Substitutions in a minibinder against a BLUF domain protein

The starting design is a 66-residue minibinder that lays a loop and two helices against its target, a BLUF domain-containing protein from Alphaproteobacteria. Structures and binding effects here are all computed, so however reasonable they look, none is a measurement.

Target sequence: MVLHRVVYASQPFGFDQAMLNGILADARRCNARDDITGALICRADLYLQWLEGPEPAVRGAYARIARDHRHLGVRCLLEGSVDERLFPNWAMRDDPARSWIWSPDEIAAGTMELASEADIIAVFARIAAEPV

Starting binder: SEEEDYEEYSNPSEEVKEAYIEFRKEFYRENRAKGMSAEEINEAFMKVQRKFLREAFAEQRRRAAQ

In silico complex, binder last:
């Protein structure tokens, strides 16, 4: 079976532990129901998320995410078929801010939007290889 | 979420959105200048942003009532 993968970026609107707990609880519930796995990078200026699973389920999840009021400026960075899951054991892995991901200045300058597909995949591959 | 007493996050004015983005950008700039790491700034921002939004939405409500 061919899996679908979406990577998107957005800007948090409201950012505290209660907001994050709500977002993660919703993501984990919906993803477990729909056979979606992935990771969410959480930073005060950036959500960056990898979603993978059956194509109809991933497309539906992305549509709901795009209209969610808890963030702004949702932008698809990658979308396409993949042969295997990068996060097979995670309905949604949450990861803290990391210094080696695009800085706030780089985000503001549009640097992330110029990144290659390989660069974006490498960010998530590095996260997947690191211990939680 | 639906019609709840304080679902302000679901209907921000463009002014509130712009103010929040600018507040966050300035917060990062100031604290990076102090030598704080991205993780430290992230945690510190969590502590202050709720008050900012509460005040911004209070101002939004006042303007809507005029």
């Amino acid at each position: 079976m061919v899996l679908h993968r979406v990577v998107y970026a957005s800007q948090p609107f409201g950012f505290d532990q209660a907001m994050l707990n709500g977002i993660l609880a919703d993501a984990r519930r919906c993803n477990a129901r729909d056979d979606i796995t992935g990771a969410l990078i959480c930073r005060a200026d950036l959500y960056l998320q990898w979603l993978e699973g059956p194509e109809p389920a991933v497309r539906g999840a992305y549509a709901r995410i795009a209209r969610d009021h808890r963030h702004l400026g949702v932008r698809c960075l990658l979308e396409g078929s993949v042969d295997e899951r990068l996060f097979p054991n995670w309905a949604m892995r949450d990861d803290p801010a990391r210094s080696w991901i695009w800085s706030p200045d780089e985000i503001a300058a549009g640097t992330m939007e110029l990144a290659s597909e390989a660069d974006i995949i490498a960010v998530f591959a590095r996260i997947a290889a690191e211990p939680v | 979420s639906e019609e709840e007493d304080y679902e302000e996050y679901s209907n921000p004015s463009e002014e509130v959105k712009e103010a929040y983005i600018e507040f966050r950008k300035e917060f990062y700039r100031e604290n990076r200048a102090k030598g704080m790491s991205a993780e430290e700034i992230n945690e510190a921002f969590m502590k202050v942003q709720r008050k900012f939004l509460r005040e911004a939405f209070a101002e939004q409500r006042r303007r809507a009532a005029q």

The binder gathers around the target loop running from Gln11 to Asp16. Binder residues Tyr9, Pro12, Val16, Tyr20, Leu53 and Phe57 surround the target's Phe13, while Asn42, Phe45, Met46 and Gln49, all on helix 3, lie against its Phe15. Farther along helix 2, the binder reaches target residues Ala44, Asp45, Pro104 and Asp105. Every substitution below is in the binder, and each mutant is built on and compared with the current lead, the best design up to that point.

1. p.Phe45Met is inferior by the score. The binder's phenylalanine touches both Phe15 and Ala44 of the target, whereas methionine reaches only Ala44. The binder's Tyr20 and Arg24 also each lose a hydrogen bond to the target backbone. Methionine is hydrophobic too, but a flexible chain is probably a poor replacement for a flat ring beside another aromatic residue.

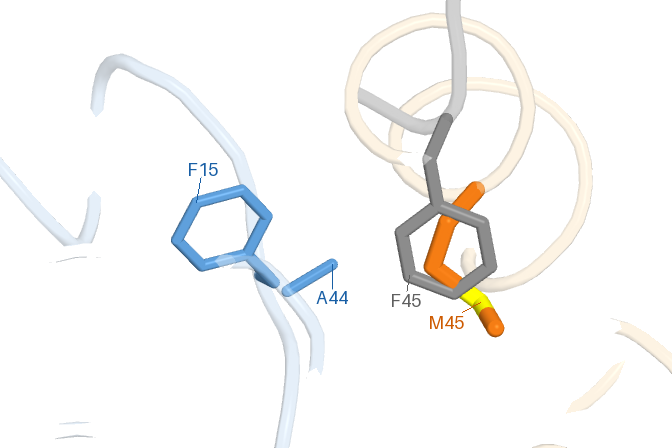
The p.Phe45Met site with target Phe15 and Ala44, showing the old side chain in gray, the new one in orange and target residues in blue. The close-ups each come from a single predicted structure, whose polar contacts are dashed; the description keeps to bonds found in a majority of the models.

2. With p.Gln49Arg, computed binding goes down sharply. The glutamine, on helix 3, rests against the target's Gly14 and Phe15 and hydrogen-bonds to both the Phe15 backbone and Asp16. Arginine might look like a natural partner for that aspartate, but the mutant cannot be placed reliably on the target. The longer, charged side chain may simply not fit so close to the loop.

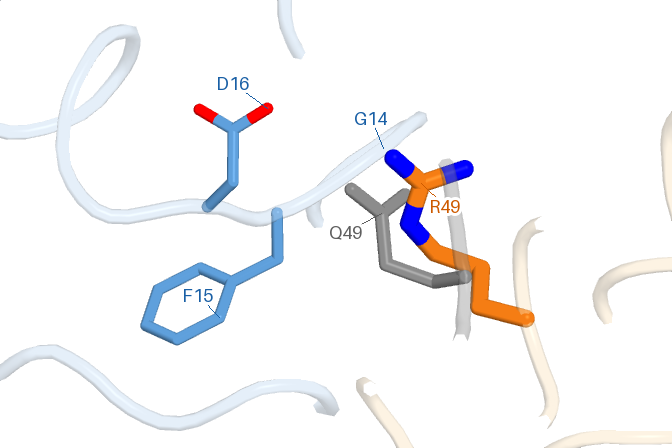
Position 49 in p.Gln49Arg, with target Gly14, Phe15 and Asp16.

3. p.Glu7Arg leaves the score essentially unchanged. This position is on helix 1, and neither residue makes a lasting contact with the target, which is presumably why even a charge reversal matters so little. The current lead keeps its glutamate.

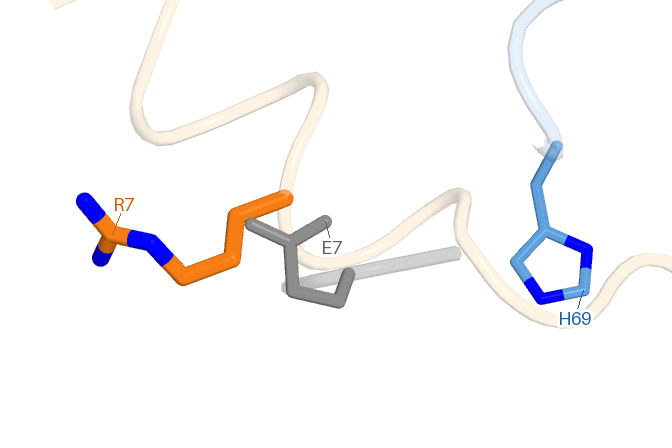
The p.Glu7Arg substitution, drawn with target His69.

4. Computed binding goes down with p.Tyr28Arg. The tyrosine on helix 2 covers the target's Ala44, Asp45 and Pro104. Arginine settles against none of them and forms no salt bridge with Asp45. A few contacts appear elsewhere, but the binder's Tyr20 and Arg24 each give up a hydrogen bond. This patch seems to suit a broad ring better than a positive charge.

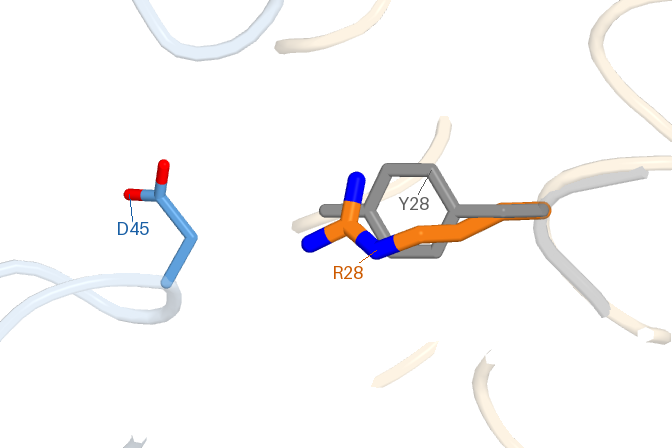
A view of p.Tyr28Arg and target Asp45, with the old binder laid onto the new pose.

5. p.Phe57Ile gives a mutant that is inferior by the score. The phenylalanine on helix 3 is part of the enclosure around the target's Phe13, and the shorter, branched isoleucine loses that contact. The binder's Val16 also parts from Phe13, and its Tyr9 from target Gly14. The ring likely helps hold the whole cluster together.

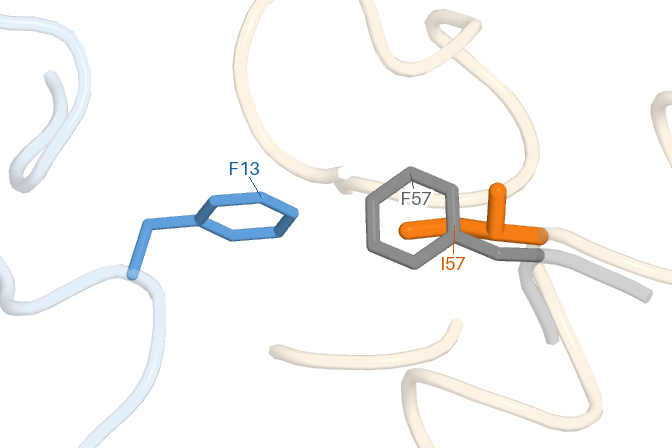
Binder position 57 in p.Phe57Ile, with target Phe13.

6. With p.Arg32Tyr, computed binding goes up, and this mutant becomes the current lead. The arginine on helix 2 forms a salt bridge with the target's Asp105, while the tyrosine has no persistent target contact in this model. The contacts therefore do not explain the gain. Exposed salt bridges often contribute little, since water competes for both partners, so this one may have been cheap to lose.

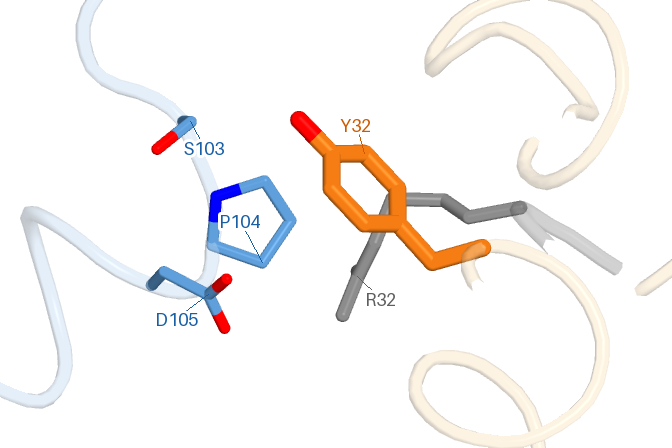
The p.Arg32Tyr site alongside target Ser103, Pro104 and Asp105.

7. The pair p.Tyr20Arg and p.Leu53Met is far inferior by the score. In the current lead, both binder residues touch the target's Phe13, and Tyr20 also hydrogen-bonds to the backbone of target Gly14 and Phe15. Neither replacement holds a contact, and the binder adopts a different pose. A charge in this hydrophobic cluster is a plausible cause, but the two effects cannot be separated.

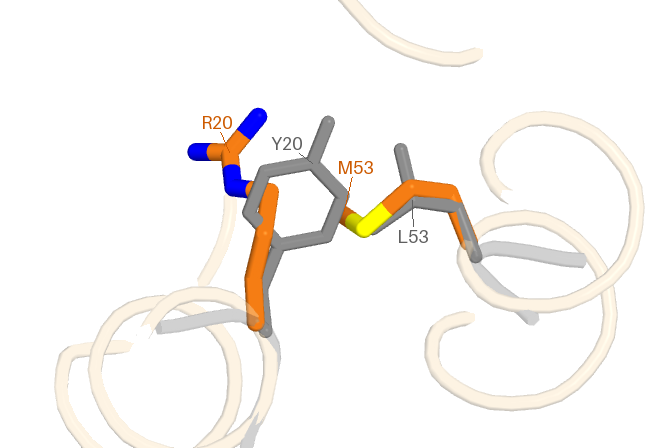
The p.Tyr20Arg and p.Leu53Met substitutions, with the old binder laid onto the new pose and no target residue near enough to draw.

8. p.Met46Phe makes computed binding go down steeply. The methionine on helix 3 lies across the target's Phe15 and Asp16. With phenylalanine there, no dependable binding arrangement emerges, so there are no new contacts to inspect. A rigid ring may be harder to accommodate in this particular design, though that is only a guess.

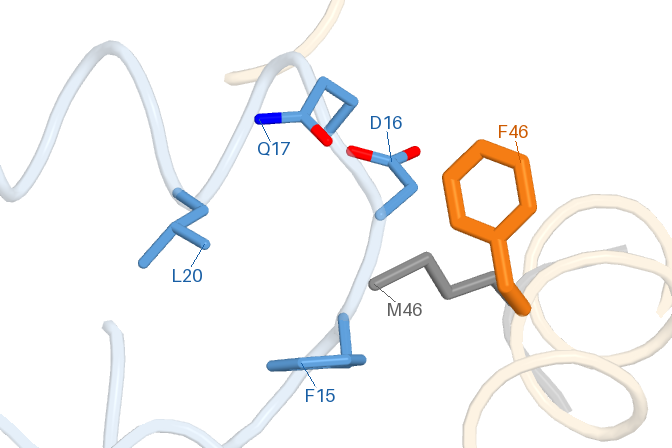
Position 46 in p.Met46Phe, with target Phe15, Asp16, Gln17 and Leu20.

9. p.Gln49Arg, now on the lead carrying Tyr32, is again far inferior by the score. The glutamine's hydrogen bonds to the target's Phe15 backbone and Asp16 are given up, and the placement of the binder is once more uncertain. The same result on two backgrounds suggests a real mismatch between arginine and this site.

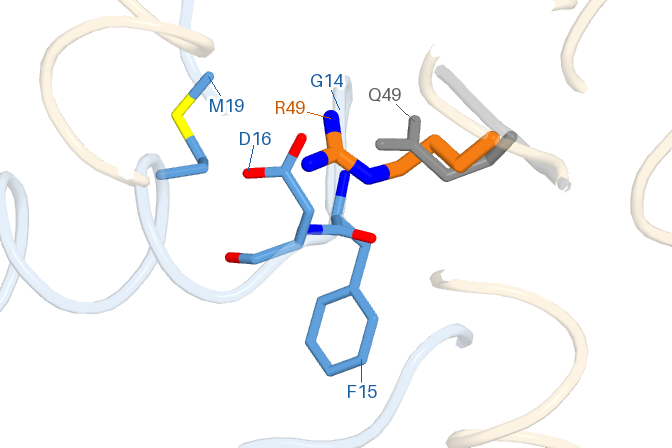
The p.Gln49Arg mutant laid onto the earlier design's pose, with target Gly14, Phe15, Asp16 and Met19.

10. Computed binding goes down with p.Gln49Asn, though less than with arginine. Asparagine keeps the amide, the contacts with target Gly14 and Phe15, and the hydrogen bond to the Phe15 backbone. Being one carbon shorter, it apparently cannot also reach the target's Asp16, which loses a hydrogen bond from the binder's Tyr6 as well. Length seems to matter along with chemistry.

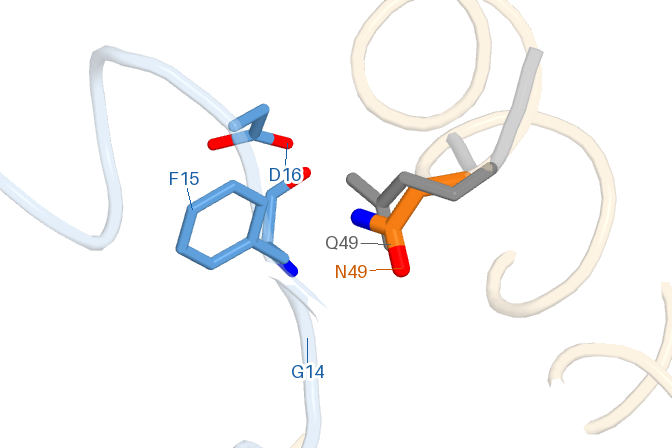
The p.Gln49Asn substitution beside target Gly14, Phe15 and Asp16.

11. Together, p.Lys17Gln and p.Arg24Asp are superior by the score, and both pass into the current lead. Both sit on helix 2, where glutamine touches the target's Leu72 just as lysine does. Aspartate keeps the hydrogen bond to target Gln11 but drops the arginine's contact with Asp45 and its bonds to the backbone of Pro12 and Ala44. Meanwhile the binder's Ile21 meets target Gln11, its Tyr28 gains packing and a hydrogen bond with target Arg43, and contacts with target Ala97 and Asp16 are lost. Replacing a long positive side chain with a short negative one may help Arg43 approach, but this mutant alone cannot assign the credit.

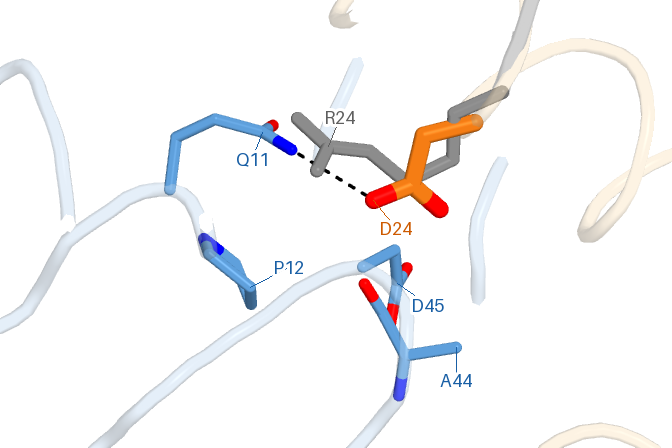
The p.Arg24Asp site with target Gln11, Pro12, Ala44 and Asp45.

12. p.Gln17Lys restores the original lysine, and computed binding goes up again, making this the current lead. Either residue leans on the target's Leu72, so the contacts offer no clear reason, although lysine's longer hydrocarbon stretch could suit a leucine. This design differs from the lead of mutant 6 only by p.Arg24Asp, which identifies the aspartate as the useful half of the previous pair.

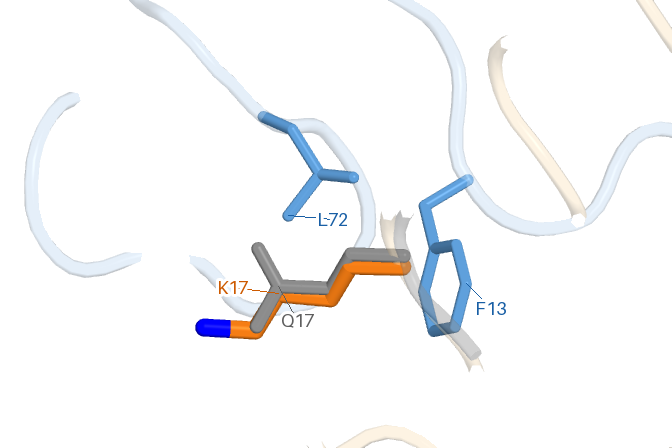
Binder position 17 in p.Gln17Lys, with target Phe13 and Leu72.

13. Combining p.Val16Asn with p.Lys17Leu sends computed binding far down. In the current lead, these helix 2 neighbors touch the target's Phe13 and Leu72, respectively, but the mutant has no trustworthy docked position. A polar amide is a doubtful replacement for valine against an aromatic ring. Neither substitution is tested alone, however, so the leucine could share the blame.

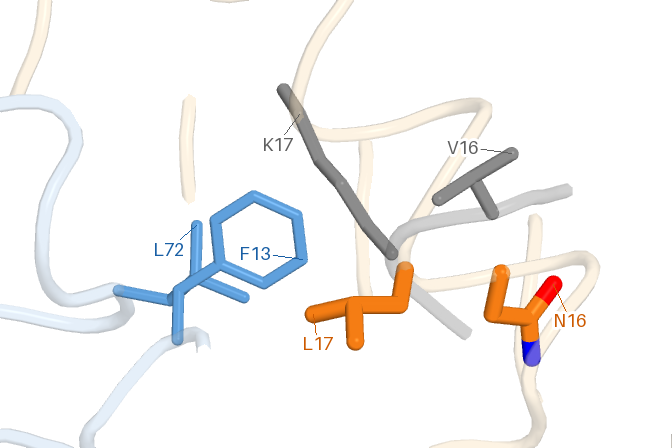
The p.Val16Asn and p.Lys17Leu substitutions, with target Phe13 and Leu72.

14. The double mutant with p.Pro12Ser and p.Met46Phe is greatly inferior by the score. The new phenylalanine keeps the contacts with target Phe15 and Asp16 and adds the target's Gln17. In the binder's loop, serine loses the proline's contact with target Phe13. The binder's Val16 leaves that ring too, and its Ala38 separates from target Arg43 and Ser99. Proline offers both rigidity and a nonpolar surface, so its removal may loosen the enclosure.

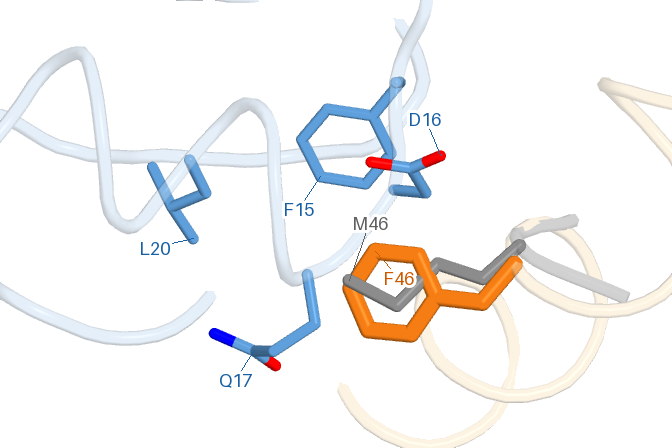
The p.Met46Phe site in the double mutant, with target Phe15, Asp16, Gln17 and Leu20.

15. With p.Gln49Leu, computed binding goes down a long way. Leucine still lies against the target's Gly14 and Phe15, but it cannot make the glutamine's hydrogen bond to the Phe15 backbone. The salt bridge from binder Arg50 to target Asp16 disappears, as does the contact of binder Leu53 with target Phe13, despite some extra packing by binder Tyr20. Since asparagine keeps the backbone bond and suffers less, the amide looks important.

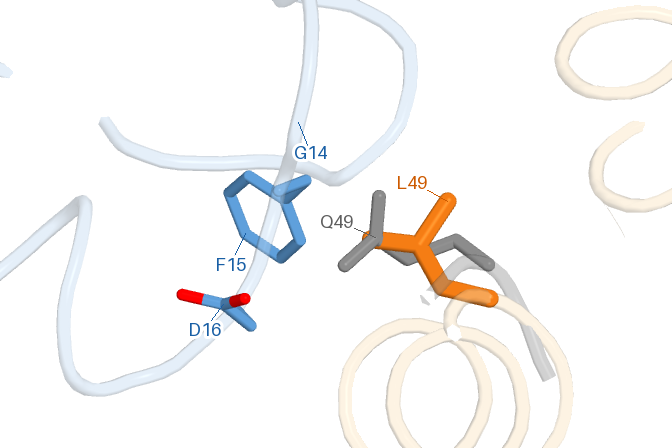
Position 49 in p.Gln49Leu, next to target Gly14, Phe15 and Asp16.

16. p.Tyr20Ser is far inferior by the score. The tyrosine does two jobs, setting its ring against the target's Phe13 and hydrogen-bonding to the backbone of Gly14 and Phe15. The serine mutant yields no convincing complex. Serine also has a hydroxyl, but it probably lacks the reach to make those bonds and the bulk to fill the space.

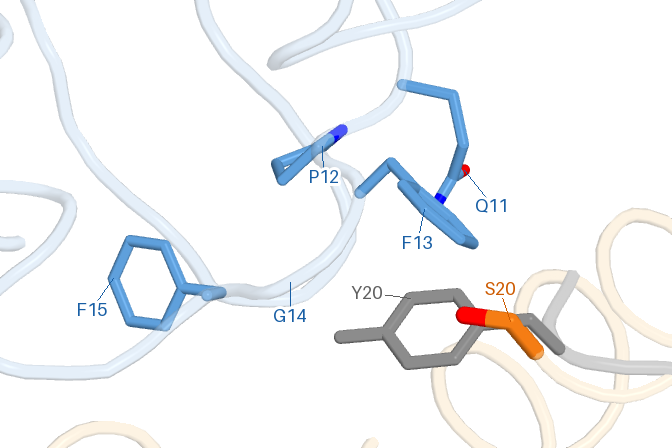
The p.Tyr20Ser substitution with the target loop from Gln11 to Phe15.

17. p.Met46Phe, alone on the current lead, leaves computed binding about level and is not kept. The ring adds the target's Gln17 and Leu20 to the methionine's contacts, and binder Gln49 regains a hydrogen bond to target Asp16, but binder Ala38 loses its backbone bond to target Ser99. More contacts need not mean a better design. The contrast with mutant 8 shows that background matters here, and the drop in mutant 14 now points to p.Pro12Ser, alone or in combination.

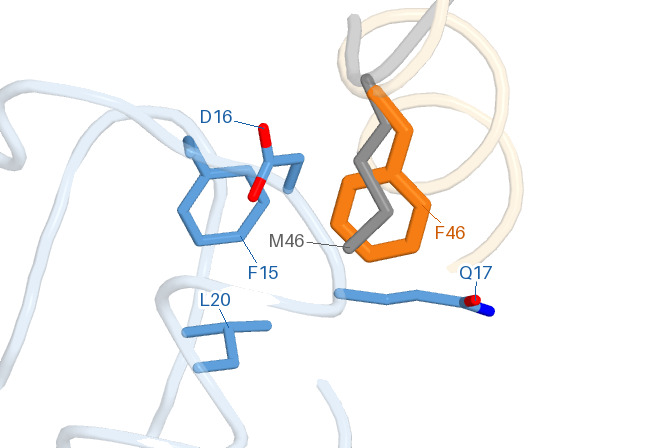
The single substitution p.Met46Phe, with target Phe15, Asp16, Gln17 and Leu20.

18. p.Tyr32Arg together with p.Phe57Trp makes computed binding go down heavily. In the current lead, the binder's Tyr32 has come to rest on the target's Ser103 and Pro104, and arginine finds no lasting partner in its place. Tryptophan still touches target Phe13, but the binder's loop loses contacts, Tyr9 with target Phe13 and Met19, and Ser10 with target His69. The larger ring may push that loop away, although the arginine, already the poorer option in mutant 6, could also contribute.

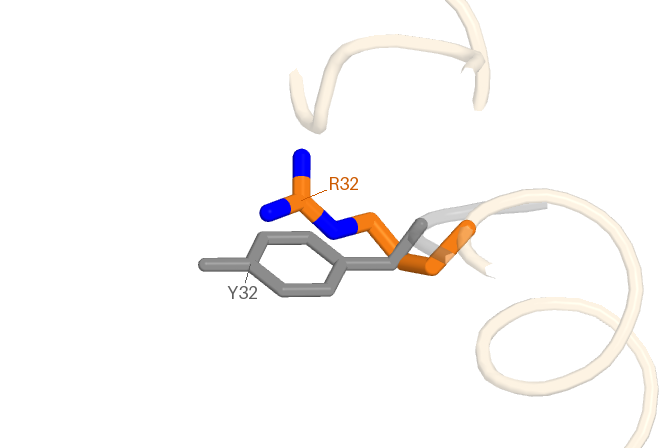
A view of p.Tyr32Arg, with the old binder laid onto the new pose and no target residue within drawing range.

The best design overall is mutant 12, which differs from the start by p.Arg24Asp and p.Arg32Tyr. It is far superior to the starting design by the score, and its interface is predicted with confidence.

Final binder: SEEEDYEEYSNPSEEVKEAYIEFDKEFYRENYAKGMSAEEINEAFMKVQRKFLREAFAEQRRRAAQ

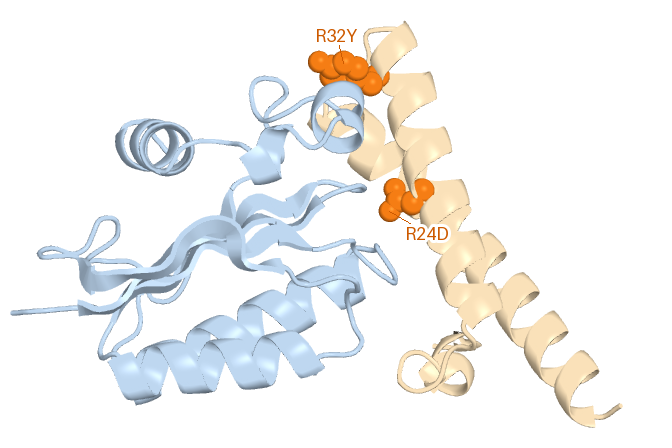
The whole final complex, with the target in pale blue, the binder in pale orange and the side chains that differ from the start as orange spheres.

The predictions favor, above all, a close fit around the target's Phe13 and Phe15. Around Phe13, that means keeping the binder's Tyr20 and Phe57, along with nonpolar neighbors such as Pro12, Val16 and Leu53, although those three are changed only in pairs. Beside Phe15, they favor phenylalanine at binder position 45 and glutamine at 49, whose amide joins Tyr20 in bonding to the loop's backbone. Methionine is the safer choice at 46, where phenylalanine is at best neutral.

Along helix 2, the models prefer lysine to glutamine at 17, a short acidic residue at 24 facing target Gln11, and tyrosines at 28 and 32 over the surface formed by target Arg43, Ala44, Ser103 and Pro104. They argue against shrinking the aromatic residues that meet the target loop, and against shortening Gln49 or removing its amide. They also disfavor arginine at binder positions 24, 28, 32 and 49, even though a target aspartate lies near each one.